A nanobody against the DUF1871 domain-containing protein from Bacillaceae

The binder covers a mixed surface on its target, the DUF1871 domain-containing protein from Bacillaceae. Greasy and aromatic side chains, many of them on loops, sit beside a run of acidic residues, with a few arginines among them. The binder is a nanobody, a single antibody domain that makes contact mainly through three loops, CDR1, CDR2 and CDR3. The structures are predictions, and the binding outcomes are computed from them; nothing here is measured.

The target sequence is: MNPIAKTNLQLADILMGWDPFRIGAGQYDTEMADIIQAVHETDNLETLVRKIRAIFELSFEELLPREEIEPIASALLAVKENSSCDLPFQR

The starting nanobody is: QVQLVESGGGLVQPGGSLRLSCAASGFSLSSYQTYWVRQAPGKGPEWLSHMSPSGTKIKYTDSVKGRFTISRDNAKNTLYLQMNSLKPDDTAVYYCVAFRNYYEILEYWGQGTQVTVSS

Modelled complex:
Amino acid sequence: MNPIAKTNLQLADILMGWDPFRIGAGQYDTEMADIIQAVHETDNLETLVRKIRAIFELSFEELLPREEIEPIASALLAVKENSSCDLPFQR
Amino acid sequence: QVQLVESGGGLVQPGGSLRLSCAASGFSLSSYQTYWVRQAPGKGPEWLSHMSPSGTKIKYTDSVKGRFTISRDNAKNTLYLQMNSLKPDDTAVYYCVAFRNYYEILEYWGQGTQVTVSS
Repeated sequence: MNPIAKTNLQLADILMGWDPFRIGAGQYDTEMADIIQAVHETDNLETLVRKIRAIFELSFEELLPREEIEPIASALLAVKENSSCDLPFQR
Repeated sequence: QVQLVESGGGLVQPGGSLRLSCAASGFSLSSYQTYWVRQAPGKGPEWLSHMSPSGTKIKYTDSVKGRFTISRDNAKNTLYLQMNSLKPDDTAVYYCVAFRNYYEILEYWGQGTQVTVSS
């Protein structure tokens, strides 16, 4: 399994446990794909929080509190950072 | 005082139709996520349908797609569930739910209305 695919599986595991709008954990396939893409676009926590907030606003027309997003965004970035540290070579 | 009141349940034969209503008071449904949820005897709750605050984003669980339709009348502050092609497996208590996660979680449930699909 390539390192990016392994990272994406770990990111998905975190997101599948999060049900901020009561539609059922695991029912956020579109949002999950967009959030995983956003994690790869930035290393900045504040930027990721804003991107996640916008993703849910598009789907649910509601701004999630930053306080609910920040722990998840931090965990997602930590997974990405740990995967980079675990790679034997960087390209 | 905040309240959701469901109505329109009853006994119906397989293949029949029912329309459930959920009248809200004390708040505007158009400011909340709104849902229909059902609970059959001995089972956990099943979240059937969701409508965004504007009413333009609508989702259904697979078991009811094509048979059930969520709608809302903002002037009456009432959410509806049109249920067609009813099956015995649709027998349950049906609840409407209003939910908002902004500054704090606000979640309101009605008392439920019984739907029984039987010969």

Residues are numbered sequentially along each chain as shown, not by an antibody scheme. On the target, the loops supply P20, F21, R22, I23, Q27, Y28 and E61 to P65, while helices supply E31, R53, S59, F60, R66, E67 and E68. In the starting model, CDR1 residue Q33 touches F21 and F60, and Y35 bonds to the backbone of F21. In CDR2, H50 rests against I23 and F60, while S52, S54 and T56 reach E61. In CDR3, F99 covers F21 and R22, N101 meets E62, L64, P65 and E68, and E107 pairs with R22. Each round below changes the parent sequence, meaning the best design so far.

What does the replacement N101D do in the middle of CDR3?

It is predicted to be badly damaging, and the parent sequence stays. N101 bonds to E62 through its backbone and to E68 through its side chain, and it lies against L64 and P65. With D101 the model settles on no reliable placement, so its contacts cannot be read. A plausible reason is charge: aspartate brings a negative group towards two target glutamates.

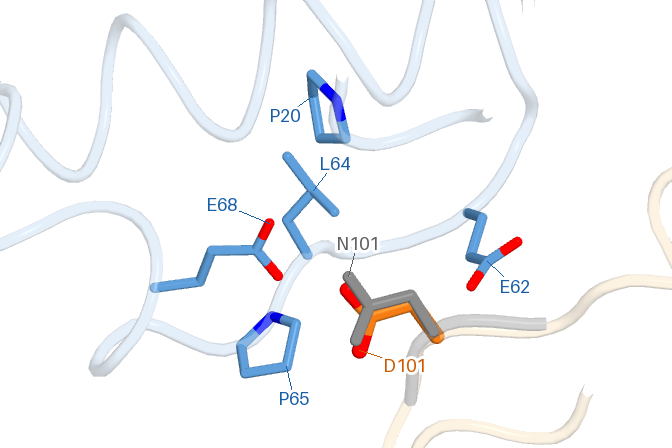
The N101D replacement, with the old side chain in gray, the new one in orange and target residues P20, E62, L64, P65 and E68 in blue, laid onto the earlier design's pose. Only one of the repeated predictions is pictured each time, with dashes for its possible hydrogen bonds; only those that persist from model to model count as bonds in the text.

What if the same position becomes aromatic and its neighbor loses its side chain, as N101F with Y102G?

The pair comes out ahead in the prediction and becomes the parent sequence. F101 keeps the backbone bond to E62 and now lies against P20, F21, L64 and P65, as well as E62 and E68. Y102 had touched L63; G102 makes no steady contact. A large aromatic ring probably suits this greasy patch better than asparagine, though the round cannot separate the two changes.

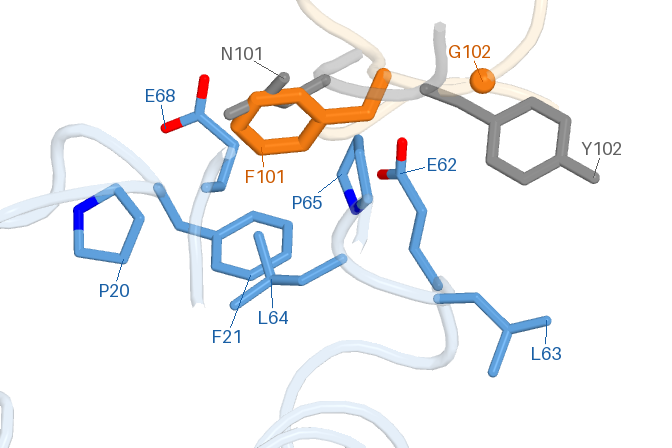
N101F and Y102G beside target residues P20, F21, E62, L63, L64, P65 and E68.

How does the binder respond to K57R in CDR2 together with F99A in CDR3?

Predicted binding is stronger, and both replacements are carried forward. K57 had bonded to the backbone of L58; R57 forms a salt bridge with E31 and touches S59. F99 had rested on R22, whereas A99 only grazes E62. Nearby, R100 now touches E62 and G102 bonds to it through the backbone, while T56 and K59 lose their bonds to E61 and E31. The arginine's pairing with an acid may help, but the credit is shared.

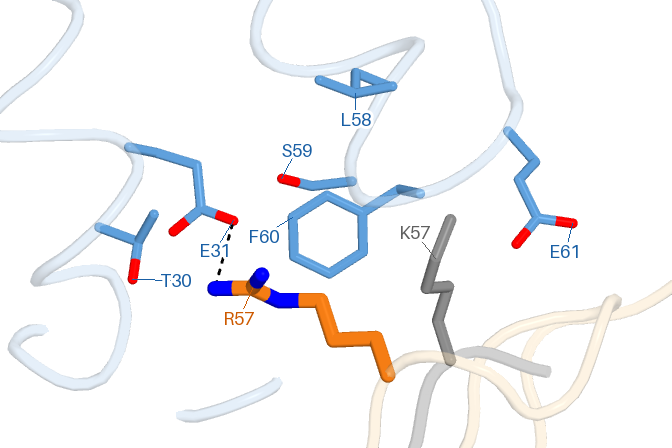
K57R beside target residues T30, E31, L58, S59, F60 and E61.

Can CDR2 take three changes at once, H50Y, P53N and K59F?

The predicted effect is strongly negative, so the parent sequence is kept. H50 had rested on I23 and F60, P53 had touched E61, and K59 had lain only loosely near I23 and Q27. The new model gives no dependable placement for any of them. Larger aromatic groups at 50 and 59 may crowd the loop, but the contacts cannot show which replacement does the harm.

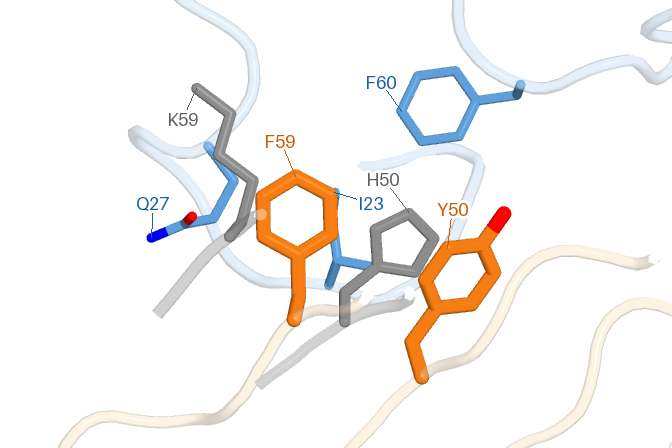
H50Y and K59F beside target residues I23, Q27 and F60.

What does Y103 contribute in CDR3, judging by Y103S?

The serine version comes out behind in the prediction and is not kept. Y103 bonds to R53 and lies against R53, L63 and P65. S103 holds on to none of this, and R100 also loses its contact with E62. Serine is probably too small to replace a tyrosine that offers both an aromatic ring and a polar hydroxyl.

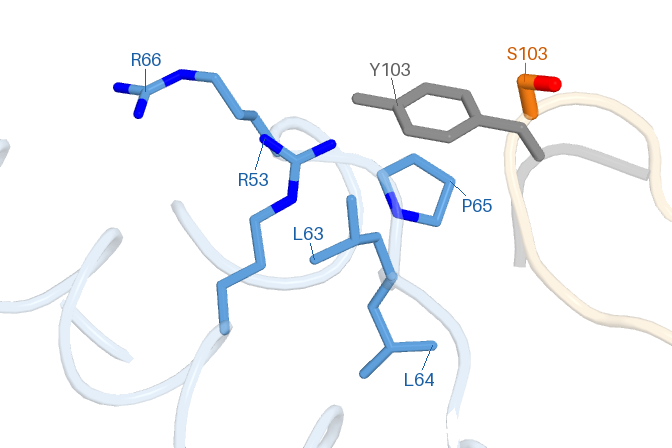
Y103S beside target residues R53, L63, L64, P65 and R66.

Does a small polar side chain suit the glycine position in CDR3, as in G102T?

It is predicted to be highly damaging, and glycine remains. The backbone bond from position 102 to E62 survives, and T102 even adds a side-chain bond to the same glutamate. However, R100 loses its contact with E62, and Y103 loses its contacts with R53. The added bulk may disturb these neighbors, at a cost one more hydrogen bond does not cover.

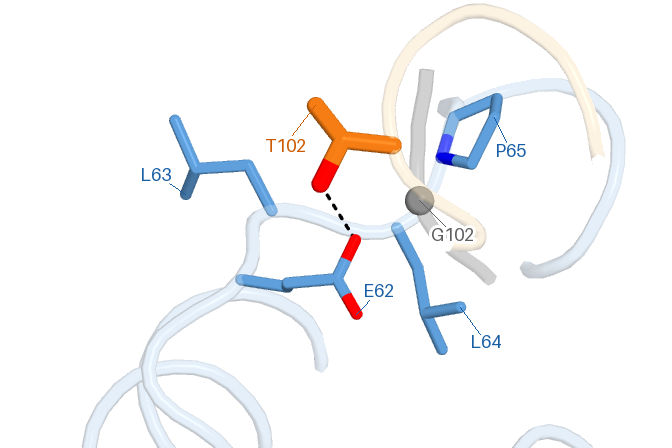
G102T beside target residues E62, L63, L64 and P65.

What happens when Y35 in CDR1 is stripped back, as Y35G?

Predicted binding is weaker, so the tyrosine stays. Y35 bonds to the backbone of F21, and G35 has no side chain to do so. The whole pose shifts: W47 moves from R22 to I23 and Q27, S52 picks up E61, Q33 leaves F21 and H50 leaves I23. The new contacts apparently do not make up for the tyrosine.

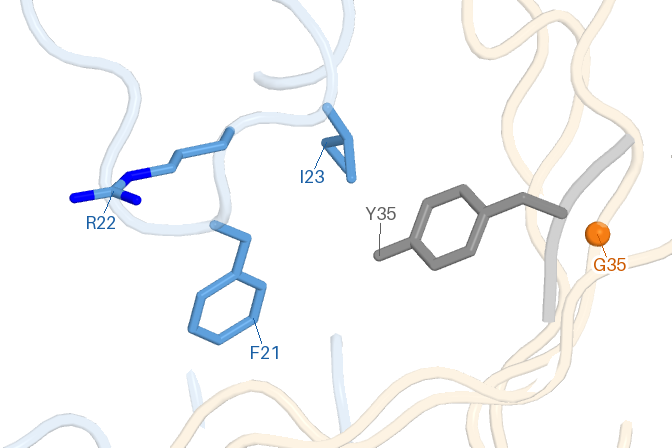
Y35G beside target residues F21, R22 and I23.

Can the bulk in CDR3 be redistributed, with A99F and F101L together?

This round falls far behind in the prediction, and the parent sequence is unchanged. A99 had barely met E62, while F101 had covered F21 and R22 and bonded to E62 through its backbone. With both replaced, the model offers no trustworthy placement. Leucine lacks the aromatic ring and phenylalanine at 99 adds bulk; either could matter, and the round does not say which.

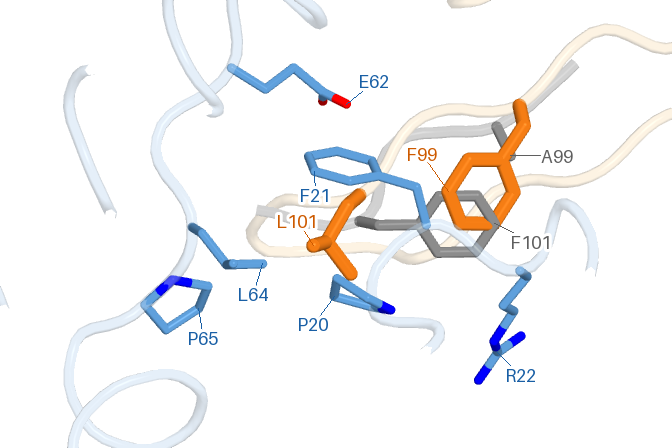
A99F and F101L beside target residues P20, F21, R22, E62, L64 and P65.

Is arginine at 57 different from lysine, when R57K is tried alone?

The lysine is predicted to be damaging, and R57 stays. R57 pairs with E31 and touches S59; K57 only skims L58, S59 and E61. K59 takes up the salt bridge to E31 and T56 bonds to E61, yet R100 and Y103 lose contacts with E62, R53 and L63. Both side chains are positive, so charge alone does not explain the gap; arginine's larger, flatter charged group may serve better here.

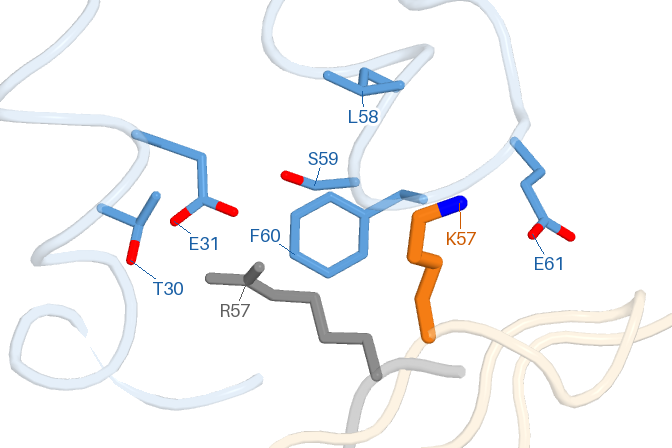
R57K beside target residues T30, E31, L58, S59, F60 and E61.

Would acidic residues work in CDR1 and CDR3, as Y35E with G102D?

The predicted effect is severely negative, and neither is kept. Y35 had bonded to the backbone of F21, and G102 had bonded to E62 through its own backbone. The new model has no settled pose from which to read contacts. An acid at 102 would probably be repelled by E62, but the damage cannot be divided between the two replacements.

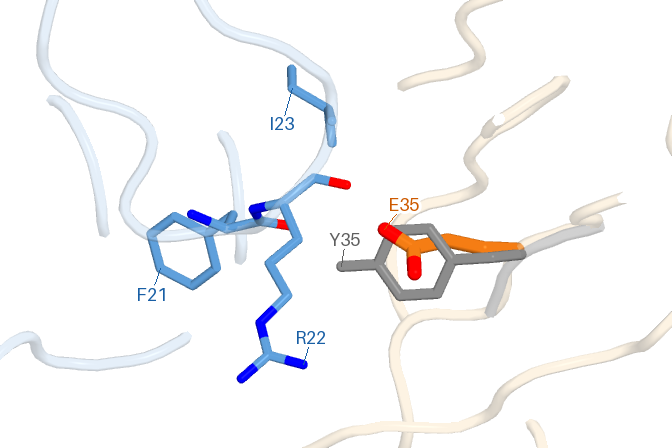
Y35E beside target residues F21, R22 and I23, laid onto the earlier design's pose.

What does a positive charge do near the end of CDR3, in I105K?

It is predicted to be advantageous, and K105 joins the parent sequence. I105 had no steady contact with the target, while K105 forms a salt bridge with E68. This is the only replacement in the round, and the likely reason is simple: a positive side chain now meets a negative one where nothing was engaged before.

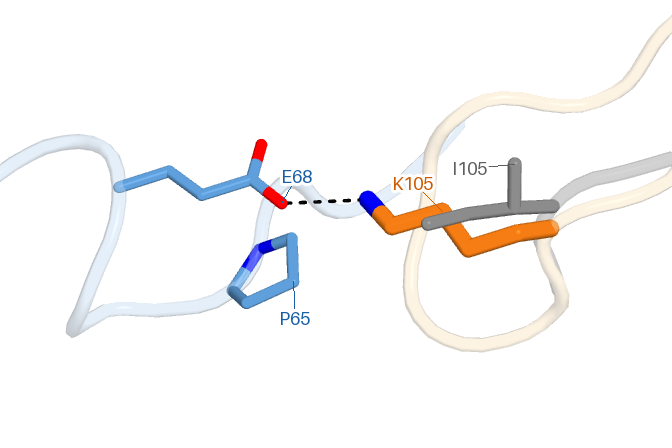
I105K beside target residues P65 and E68.

What of the residue next door, with E104H?

It is predicted to be tolerated, with binding about the same, so the parent sequence keeps E104. Neither side chain makes steady contact with the target. The one visible difference is in Y103, which trades its bond to R53 for one to the backbone of R66. A position that points at nothing in particular can probably change with little consequence.

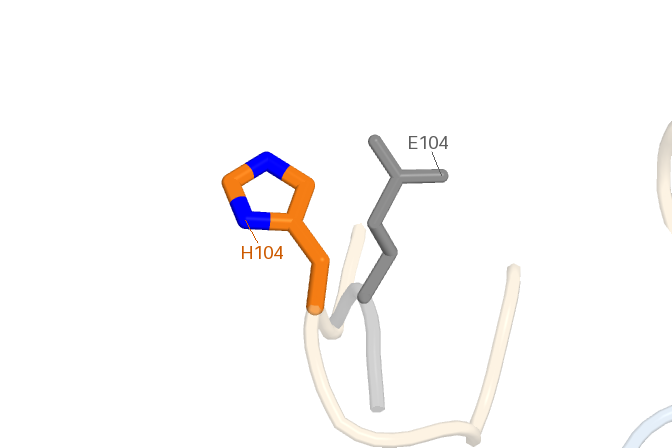
E104H, with no target residue close enough to be drawn.

What do R57K and G102T do as a pair, now that K105 is in place?

They come out behind in the prediction, and both are dropped. R57 had bonded to the backbone of Q27, paired with E31 and touched S59 and F60. K57 instead bonds to the backbone of L58 and pairs with E61, while T56 gains a bond to E61. T102 keeps its backbone bond to E62 and leans on that residue. Lysine still finds an acid, but it loses arginine's wider set of contacts; the share owed to T102 stays unclear.

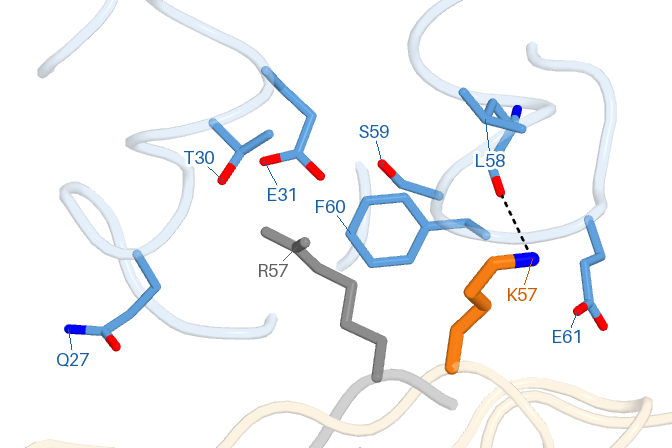
R57K beside target residues Q27, T30, E31, L58, S59, F60 and E61.

How does the surface around R22 receive Y35L, F101R and E107R?

Predicted binding is much weaker, and the parent sequence stands. L35 touches I23 but gives up the tyrosine's bond to the backbone of F21. R101 keeps the backbone bond to E62 and reaches P20 and F21, yet sits close to R22, another positive charge. E107 had formed a salt bridge with R22; R107 cannot. Repulsion around R22 is a likely factor, although three changes are mixed together.

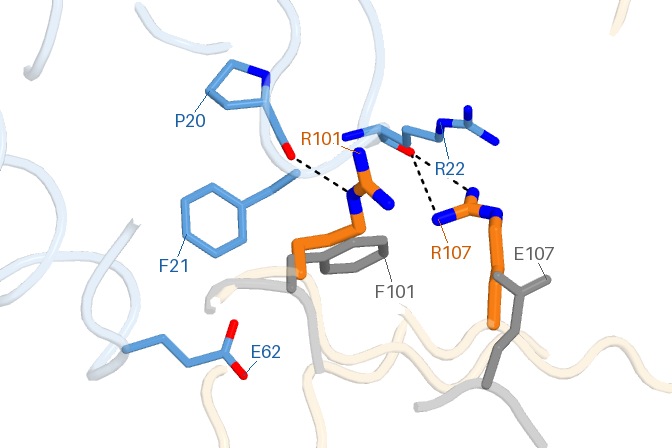
F101R and E107R beside target residues P20, F21, R22 and E62.

What follows from three modest replacements, S31N in CDR1, S52T in CDR2 and E104D in CDR3?

Together they come out ahead in the prediction, and all three are carried forward. T52 touches F60 and bonds to E61, where S52 had only grazed S59 and E61. N31, like S31, makes no steady contact, and D104 lies near E62, a like charge that would not be expected to help. Y103 now bonds to E67 and to the backbone of R66 instead of R53. Threonine's extra methyl group may favor F60, but no single replacement can be credited.

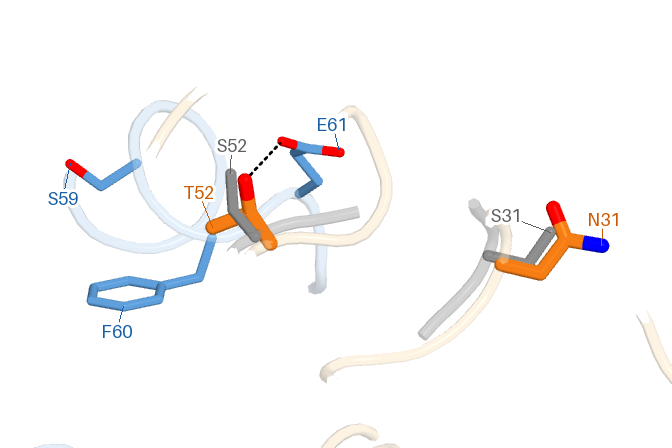
S31N and S52T beside target residues S59, F60 and E61.

Does a greasy side chain fit at 102, as G102L?

It is predicted to be very damaging, and glycine is retained. L102 keeps the backbone bond to E62 and adds contact with E62 and L63. Against that, R100 leaves E62, and Y103 loses its bonds to R66 and E67. As with threonine, a side chain here seems to gain local contacts while unsettling the residues on either side.

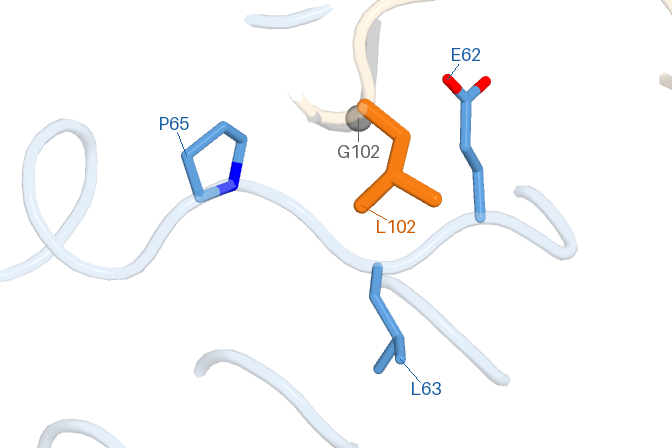
G102L beside target residues E62, L63 and P65.

Does an extra methyl group matter at position 54 of CDR2, in S54T?

Hardly at all: the prediction is about level, and the parent sequence keeps S54. Both residues bond to E61 through backbone and side chain alike, and T54 also rests against it. The shared hydroxyl probably does the main work, with the methyl group adding little.

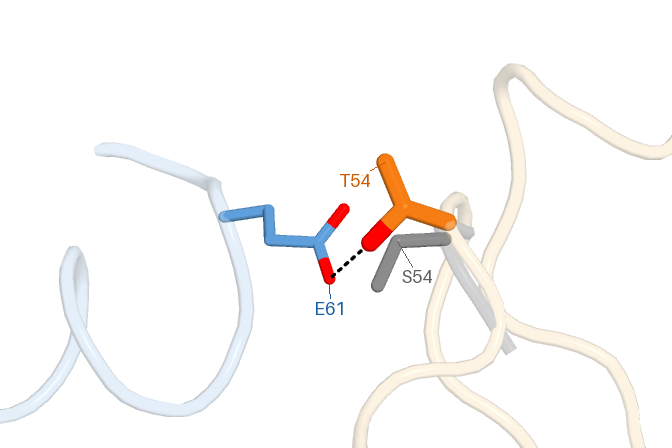
S54T beside target residue E61.

Finally, what do T56G in CDR2 and G102R in CDR3 do together?

The predicted effect is negative, and neither is adopted. Position 56 merely grazes E61 before and after, so its contacts explain little. R102 keeps the backbone bond to E62, but R100 loses its contact there, and D104 no longer lies close to that glutamate. Even a positive side chain, which might be expected to welcome E62, brings no visible new contact; the two changes remain unseparated.

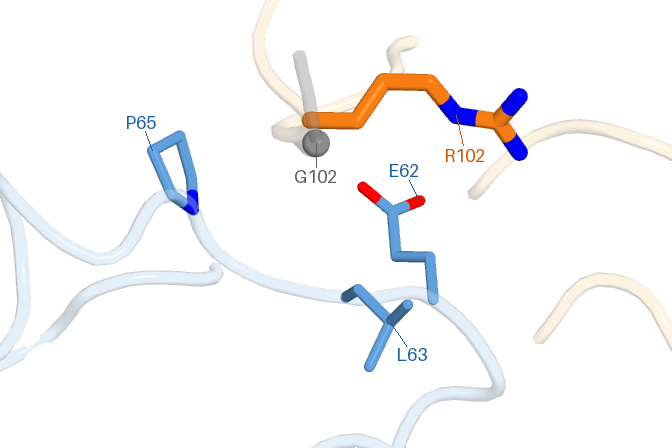
G102R beside target residues E62, L63 and P65.

The best design is therefore the parent sequence left by the round with S31N, S52T and E104D. Its predicted binding is far stronger than that of the starting nanobody, and its modelled interface is confident.

The final nanobody is: QVQLVESGGGLVQPGGSLRLSCAASGFSLSNYQTYWVRQAPGKGPEWLSHMTPSGTRIKYTDSVKGRFTISRDNAKNTLYLQMNSLKPDDTAVYYCVAARFGYDKLEYWGQGTQVTVSS

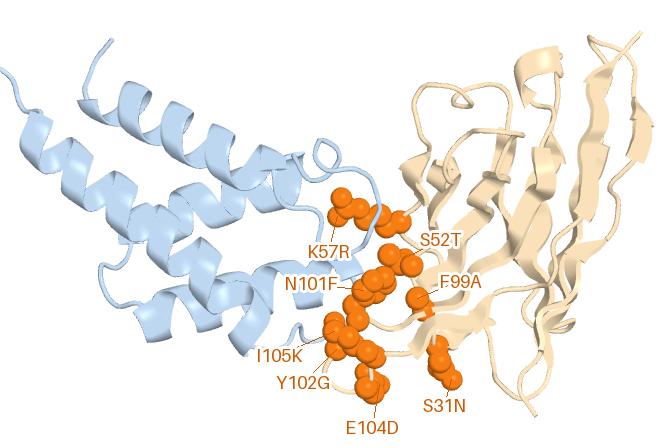
The whole final complex, with the target in pale blue, the binder in pale orange and the side chains that differ from the start as orange spheres.

What, then, does this target want from a binder? The predictions favor an aromatic residue at 101, set against F21 and R22; aspartate does badly there, and leucine and arginine appear only in losing combinations. They favor glycine at 102, since threonine and leucine each fail alone and every other side chain tried there belongs to a losing pair. Tyrosine is favored at 103 over serine, and at 35 over glycine, with glutamate and leucine at 35 losing only in company.

Charge should answer charge. Arginine at 57, near E31, is preferred to lysine, and lysine at 105 pairs with E68. E107 faces R22, and its reversal to arginine loses, though alongside other changes. In CDR2, small hydroxyl residues at 52 and 54 suit E61, with serine and threonine about equal at 54 and the gain with T52 still shared. Position 104 tolerates histidine.

What the predictions advise against is new negative charge beside E62 and E68, positive charge crowded around R22, and bulk at 102. They also carry a warning: an added contact is not always a gain, because it can cost the neighbors theirs.